Mutating a minibinder against plastocyanin

Target, plastocyanin from Sulfitobacter: MLSKFFLRAATTAAALTCIAGSASAETYRIIMLDYTFFPEISFVQPGDVVIFDNASGQSRDIKADDESWEVRDIGAGTEKSLTIVEGMPNKFISVVPSAGDPAADENGNIQVVGTLNFSVQN

Starting binder: SERRATLQRPYRELNDVVRRKAAEGDPSAARYARAAEELDRPLEELGDPEEVERLRKKRKAAQ

Folding the sequences together gives this model.
Amino acid sequence: MLSKFFLRAATTAAALTCIAGSASAETYRIIMLDYTFFPEISFVQPGDVVIFDNASGQSRDIKADDESWEVRDIGAGTEKSLTIVEGMPNKFISVVPSAGDPAADENGNIQVVGTLNFSVQN
Amino acid sequence: SERRATLQRPYRELNDVVRRKAAEGDPSAARYARAAEELDRPLEELGDPEEVERLRKKRKAAQ
């Protein structure tokens, strides 16, 4: 009587209890104005969906501050969504030409900055 | 006073959008008008913008 290898790995049972379905996903709307995001700070968790509602008069792009993600070609009067995932940076940017604005940088651009805040209120 | 002007920019921009959309007959004007009202409401509460956002998120979660 020898076969210890009858104990074939019954090992797979513990692997997949980490189903993300327990999170209650929320949808948030961020209105893209000409020079502002409304709201400027969004409190989000991984799994949430953010809708970028382009209320400005021109097509806009949005990118993460570190360029790890982007949402391109959001047409004027249209919207696009972004699913929030773990590891996204806190800041996102849209660069807007506005040479006449006192807030414009030396290149005549305004960087419109928004924030994803992943903090949980204790 | 400069902080107050900074906080008023989204309000002016939203009202411009509302006027434009309303002139076009676009029903989205009502959505943007409601957003503009949200900005107007917390002027007395603007001691801490992060607390204002926390309250907004809390209220939205309670709906």

All structures and binding outcomes here are predictions from modeled interfaces, and none was measured.

The first candidate, Glu53Trp/Arg54Ser, changed two residues in the binder's third helix, neither in steady contact with the target. Relative to the start, it was predicted to favor complex formation strongly, and it became the best design so far. Neither new residue engaged the target, but the binder shifted: its Arg9 and Glu13 picked up target Thr36, while its Pro10 loosened from that residue. The benefit was probably indirect.

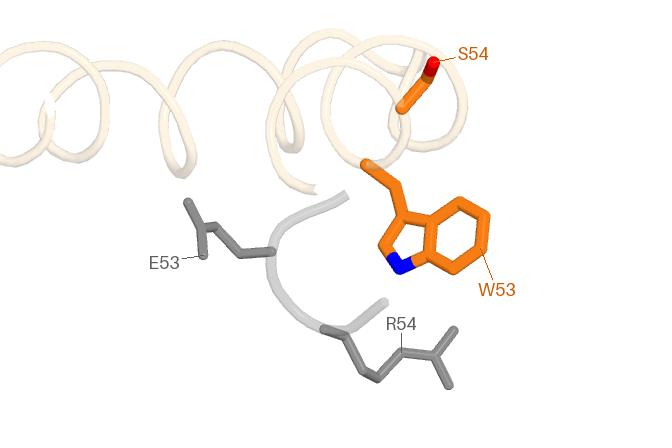
Glu53Trp/Arg54Ser, with the old binder overlaid on the new pose, old side chains gray and new ones orange; target residues, blue elsewhere, are too distant to appear. Dashes in these pictures mark polar contacts in a single prediction; the text counts only contacts that most of the models share.

Ser28Lys/Asp40Glu/Trp53Glu changed two helix 2 residues and restored Glu53, all at positions without steady target contact. Its predicted affinity far exceeded that of the best design so far, which it replaced. Binder Lys28 hydrogen-bonded to the backbone of target Gly77, and binder Arg31 gained a salt bridge to target Glu79. Lysine's reach may have helped, though no mutation was tested alone.

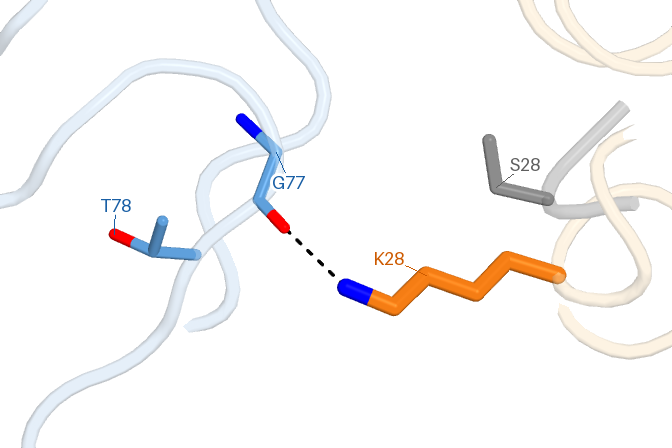
Ser28Lys beside target Gly77 and Thr78.

Leu7Glu/Glu38Ala/Leu39Met altered binder Leu39, which rested on target Phe38, binder Glu38, which grazed it, and the noncontacting Leu7. The predicted effect on binding was strongly negative. The binder could not be placed reliably, so contacts offered no explanation.

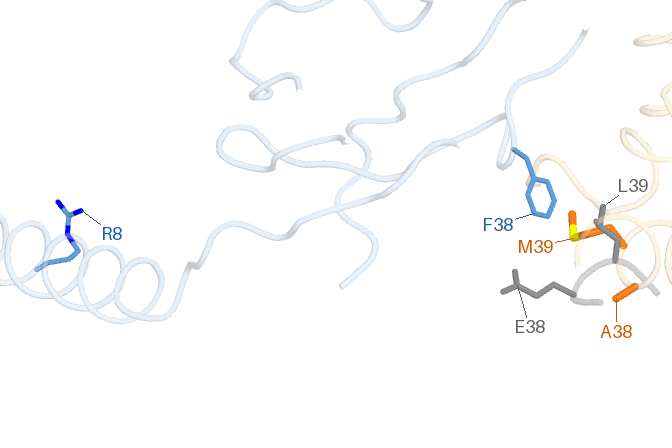
Leu39Met and Glu38Ala with target Arg8 and Phe38.

Val17Ala/Ala35Ser replaced a helix 1 valine lying against target Ala55 and a helix 2 alanine against target Phe38. In the model, the pair strongly disfavored complex formation. The binder shifted, its Ala17 lost contact, and its Ser35 only brushed target Leu33, Tyr35 and Thr36. Shrinking one nonpolar side chain and making another polar probably loosened the packing.

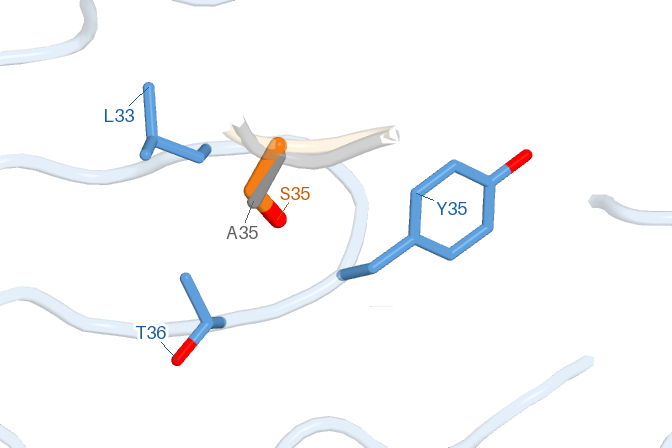
Ala35Ser near target Leu33, Tyr35 and Thr36, with the old binder overlaid on the new pose.

Val17His/Leu39Phe/Pro42Leu put rings in place of residues touching target Ala55 and Phe38, and replaced a noncontacting proline. Its computed affinity fell far below that of the best design so far. No dependable binding arrangement emerged; the rings may have been too bulky for these sites.

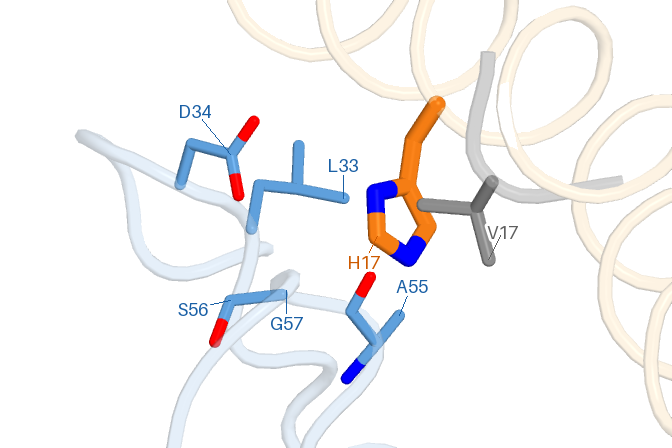
Val17His near target Leu33, Asp34 and Ala55.

Glu13Trp/Arg31Glu changed two well-connected binder residues. Glu13, in helix 1, had hydrogen-bonded to the backbone of target Asp34, Tyr35 and Thr36. Arg31, in helix 2, had lain against target Arg29 and formed salt bridges with target Asp53 and Glu79. The modeled effect was sharply negative, and the binder's placement was uncertain. Plausibly, tryptophan could not accept glutamate's hydrogen bonds, and the new Glu31 was repelled by the target's acids.

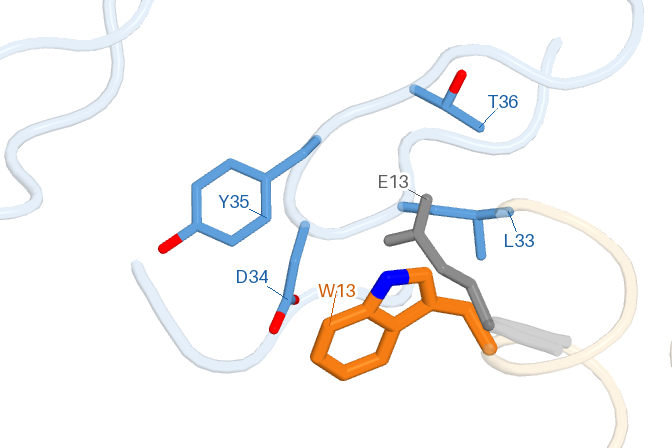
Glu13Trp with target Leu33, Asp34, Tyr35 and Thr36.

Arg31Lys/Tyr32Phe changed that arginine and its neighbor, which had packed against target Ile31, Asp53 and Ala55 and hydrogen-bonded to Asp53. The pair was predicted to disfavor complex formation. Binder Lys31 bridged to target Asp53 but not Glu79, and binder Phe32 kept the packing without the hydrogen bond. Arginine's broad charged tip and tyrosine's hydroxyl may both have mattered.

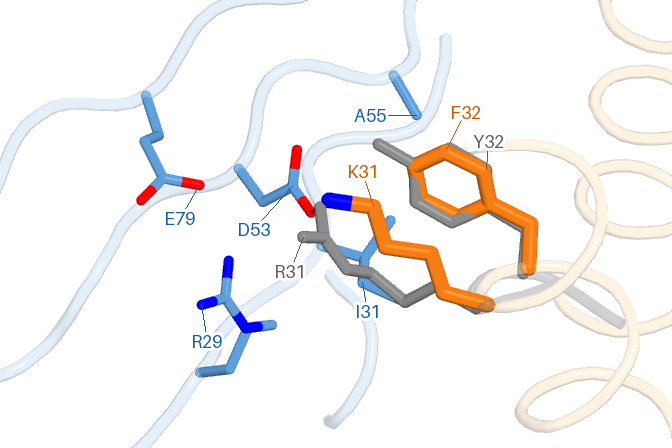
Tyr32Phe and Arg31Lys with target Arg29, Ile31, Asp53, Ala55 and Glu79.

Leu14Val/Arg31His/Glu45Asp altered a helix 1 leucine nestled among target Ile31, Leu33 and Phe38, along with the bridging arginine and a noncontacting glutamate. Its expected affinity trailed the best design so far by a wide margin. Binder Val14 reached only target Leu33, and binder His31 made no salt bridges, although Lys28 found target Asp53. The shorter side chains probably weakened both packing and charge pairing.

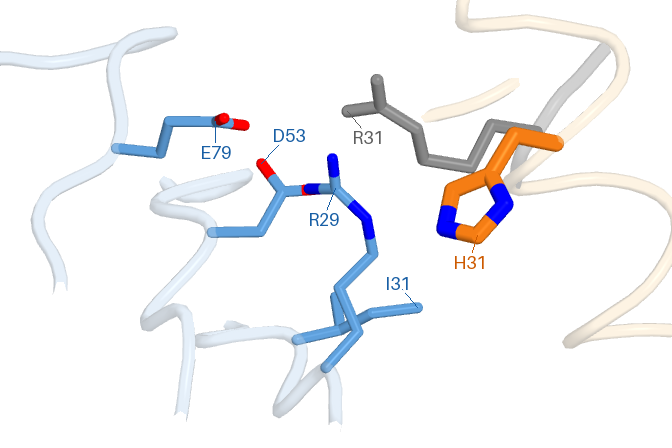
Arg31His with target Arg29, Ile31, Asp53 and Glu79.

In Leu7Phe/Arg9Leu/Glu38Gln, the only firmly contacting residue replaced was helix 1 Arg9, which had lain along target Tyr35 and Thr36. The computed effect on binding was strongly negative. With no trustworthy model of the complex, loss of that packing remained only a possible cause.

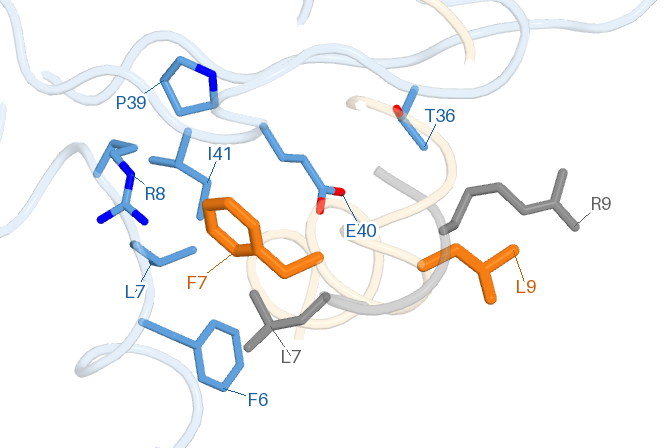
Arg9Leu and Leu7Phe overlaid on the earlier pose, with target residues including Thr36, Pro39 and Glu40.

Arg31Tyr/Glu38Ala/Pro42Val replaced the binder's bridging arginine and two helix 2 residues with little or no contact. It was predicted to disfavor complex formation. The binder moved, its Tyr31 settled against target Ile31, and its Lys28 lost the bond to target Gly77. The new packing apparently did not repay the lost salt bridges.

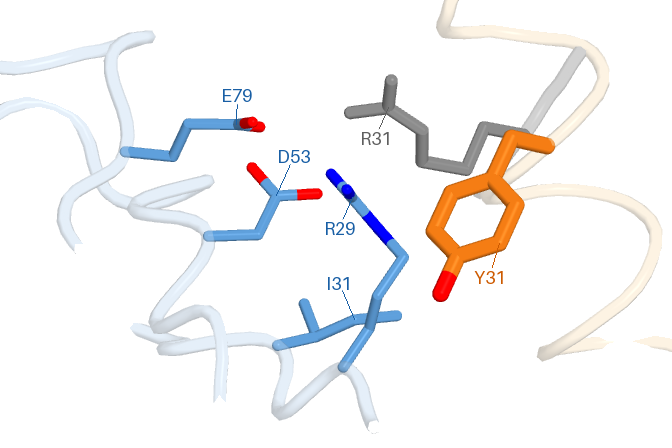
Arg31Tyr with target Arg29, Ile31, Asp53 and Glu79.

Glu13Asp/Leu14Ile/Pro42Lys changed the binder's backbone-binding glutamate, the packed leucine beside it and the noncontacting proline. Its predicted affinity lagged far behind the best design so far. Binder Asp13 and Ile14 each touched only target Leu33, and the hydrogen bonds from position 13 vanished. A new salt bridge from binder Arg9 to target Asp101 did not compensate. Side-chain length and branching seemed to matter even when the chemistry was conserved.

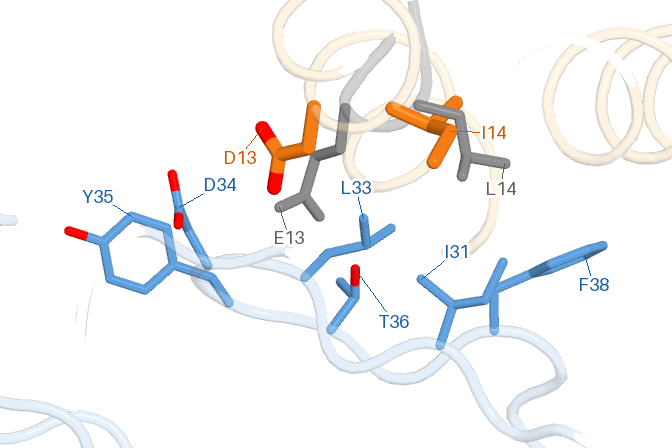
Glu13Asp and Leu14Ile with target Ile31, Leu33, Asp34, Tyr35, Thr36 and Phe38.

Arg31Gln/Glu38Arg neutralized the partner of target Asp53 and Glu79 and reversed a charge beside target Phe38. The modeled effect was strongly negative. Neither new residue held a contact, and the binder shifted, losing hydrogen bonds to the backbone of target Thr36 and Gly77. The salt bridges may have helped hold it in position.

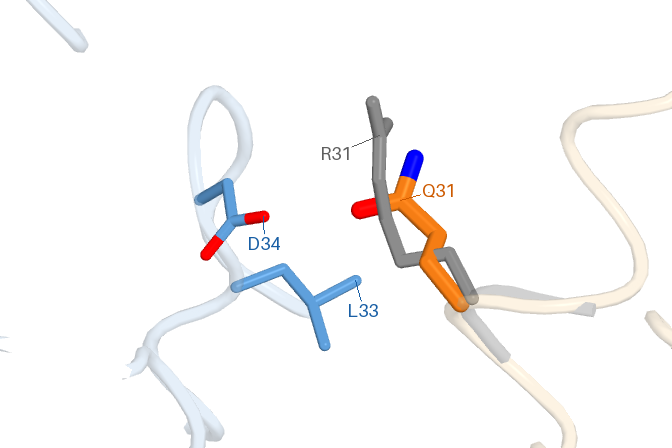
Arg31Gln near target Leu33 and Asp34, with the old binder overlaid on the new pose.

Arg9Glu/Val17Tyr changed the helix 1 residues resting on target Tyr35 and Thr36 and on target Ala55, respectively. It was computed to disfavor complex formation strongly, and no convincing complex resulted. Tyrosine may have crowded valine's site, or the charge reversal may have been costly.

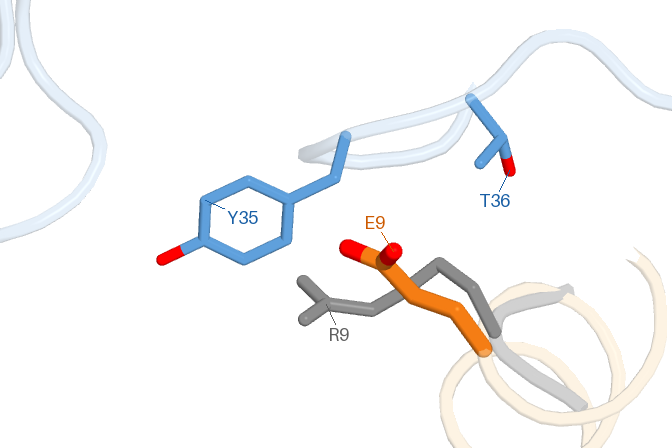
Arg9Glu overlaid on the earlier pose, beside target Tyr35 and Thr36.

Arg3Phe/Pro10Leu replaced a noncontacting arginine and a helix 1 proline that skimmed target Leu33, Thr36 and Phe38. Its modeled affinity fell far short of the best design so far. Binder Leu10 packed against target Thr36 and Phe38, but binder Arg9 and Glu13 lost contacts with Thr36, and Leu14 left target Ile31. The larger residue may have displaced its neighbors.

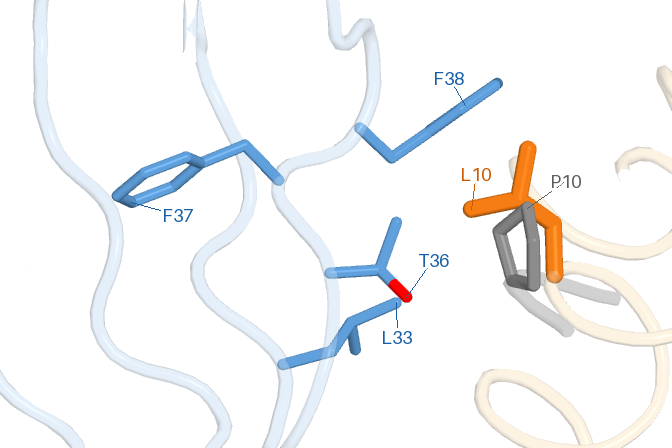
Pro10Leu with target Leu33, Thr36, Phe37 and Phe38.

Lys21Glu/Arg31Phe changed a helix 1 lysine that brushed target Gly77, together with the bridging arginine. The predicted effect on binding was negative. Binder Phe31 lay against target Arg29 and Ile31, while binder Lys28 left target Gly77 to bridge target Asp53 and Glu79. That lysine seemed only a partial substitute for the arginine.

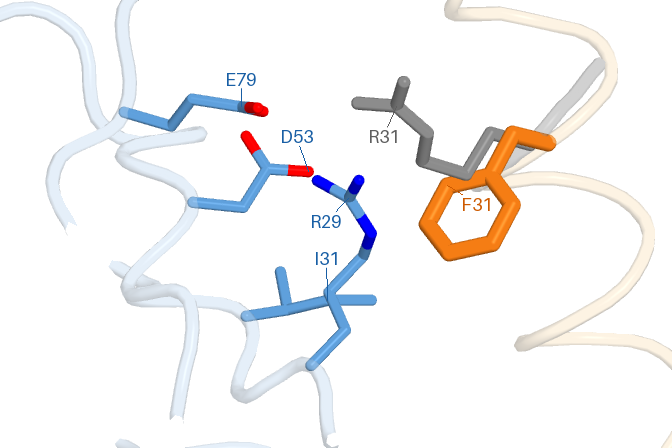
Arg31Phe with target Arg29, Ile31, Asp53 and Glu79.

Arg31Gln/Tyr32Trp replaced both binder partners of target Asp53. In the model, it disfavored complex formation. Binder Trp32 preserved tyrosine's packing and hydrogen bond, but Gln31 made only glancing contact. Binder Lys28 again took over the salt bridges, and Arg20 lost its hydrogen bond to target Ala55. Losing Arg31 was a likely cause, though tryptophan's bulk could have contributed.

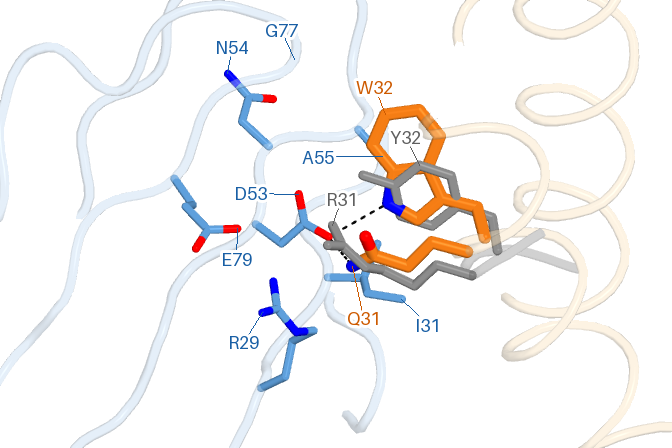
Tyr32Trp and Arg31Gln with target residues including Ile31, Asp53, Ala55 and Glu79.

Lys21Phe/Leu39Lys replaced the lysine near target Gly77 and the leucine on target Phe38. Its expected affinity was far below that of the best design so far. Binder Phe21 reached target Ala55 and Lys39 still touched target Phe38, but binder Glu13 and Arg31 lost their links to the target's Thr36 backbone and Glu79, respectively. A charge may have suited leucine's nonpolar site poorly.

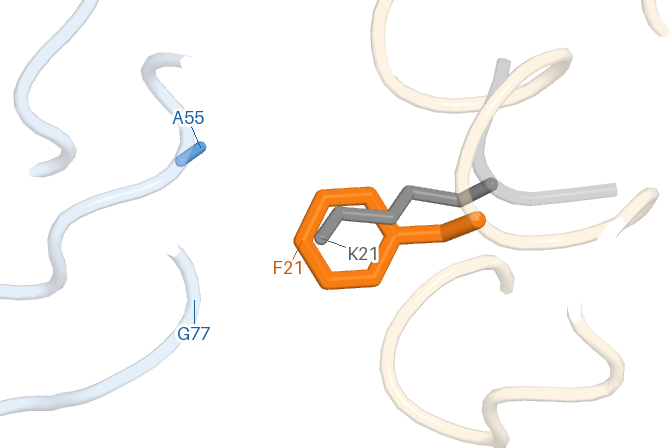
Lys21Phe with target Ala55 and Gly77.

Arg20Tyr/Glu38Tyr replaced a helix 1 arginine hydrogen-bonded to the backbone of target Ala55 and the glutamate grazing target Phe38. The predicted effect was roughly neutral, and the mutations were not kept. Binder Tyr20 made no steady contact and Tyr38 stayed peripheral, suggesting that the lost hydrogen bond contributed little.

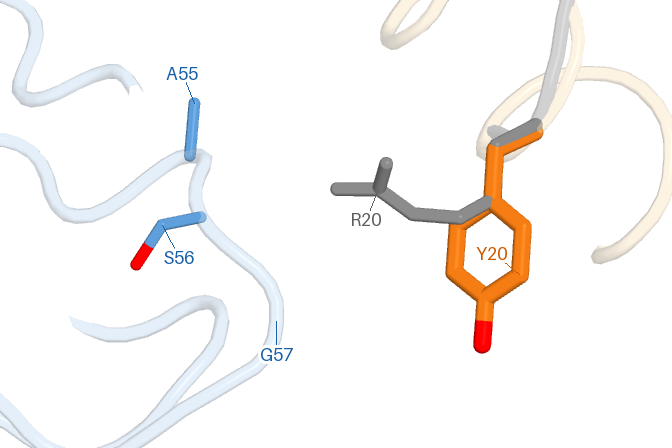
Arg20Tyr with target Ala55, Ser56 and Gly57.

The best design overall was the second candidate, which differed from the start by Ser28Lys/Asp40Glu/Arg54Ser and was predicted to bind far better.

Final binder: SERRATLQRPYRELNDVVRRKAAEGDPKAARYARAAEELERPLEELGDPEEVESLRKKRKAAQ

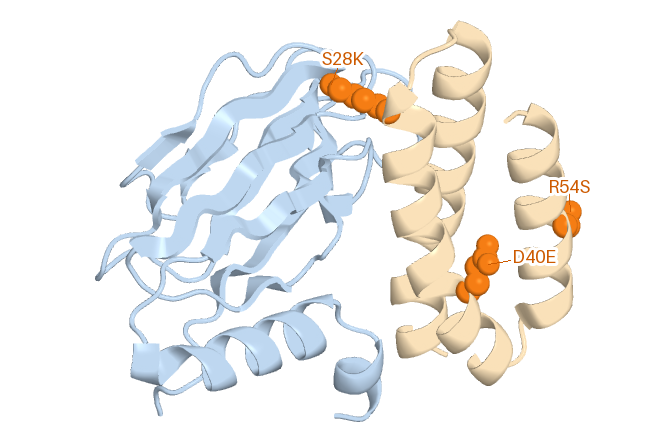
The final complex, with the target pale blue, the binder pale orange and side chains that differ from the start as orange spheres.

The predictions favored a binder with two polar anchors flanking a snug nonpolar patch. One anchor was Glu13, long enough to reach the target backbone from Asp34 to Thr36. The other was Arg31, bridging target Asp53 and Glu79, supported by a hydrogen-bonding aromatic at binder position 32 and by Lys28 reaching target Gly77. For packing, the models favored binder Leu14 among target Ile31, Leu33 and Phe38, Val17 on target Ala55, Ala35 and Leu39 on target Phe38, and the long Arg9 along target Tyr35 and Thr36.

The models argued against replacing binder Arg9, Glu13 or Arg31, resizing or reshaping the binder's side chains at 10, 14 and 17, and adding polarity at its positions 35 and 39. Because mutations always came in groups, these preferences remained inferences. Across the candidates, a new contact offered no predicted gain when it came at the expense of the anchors.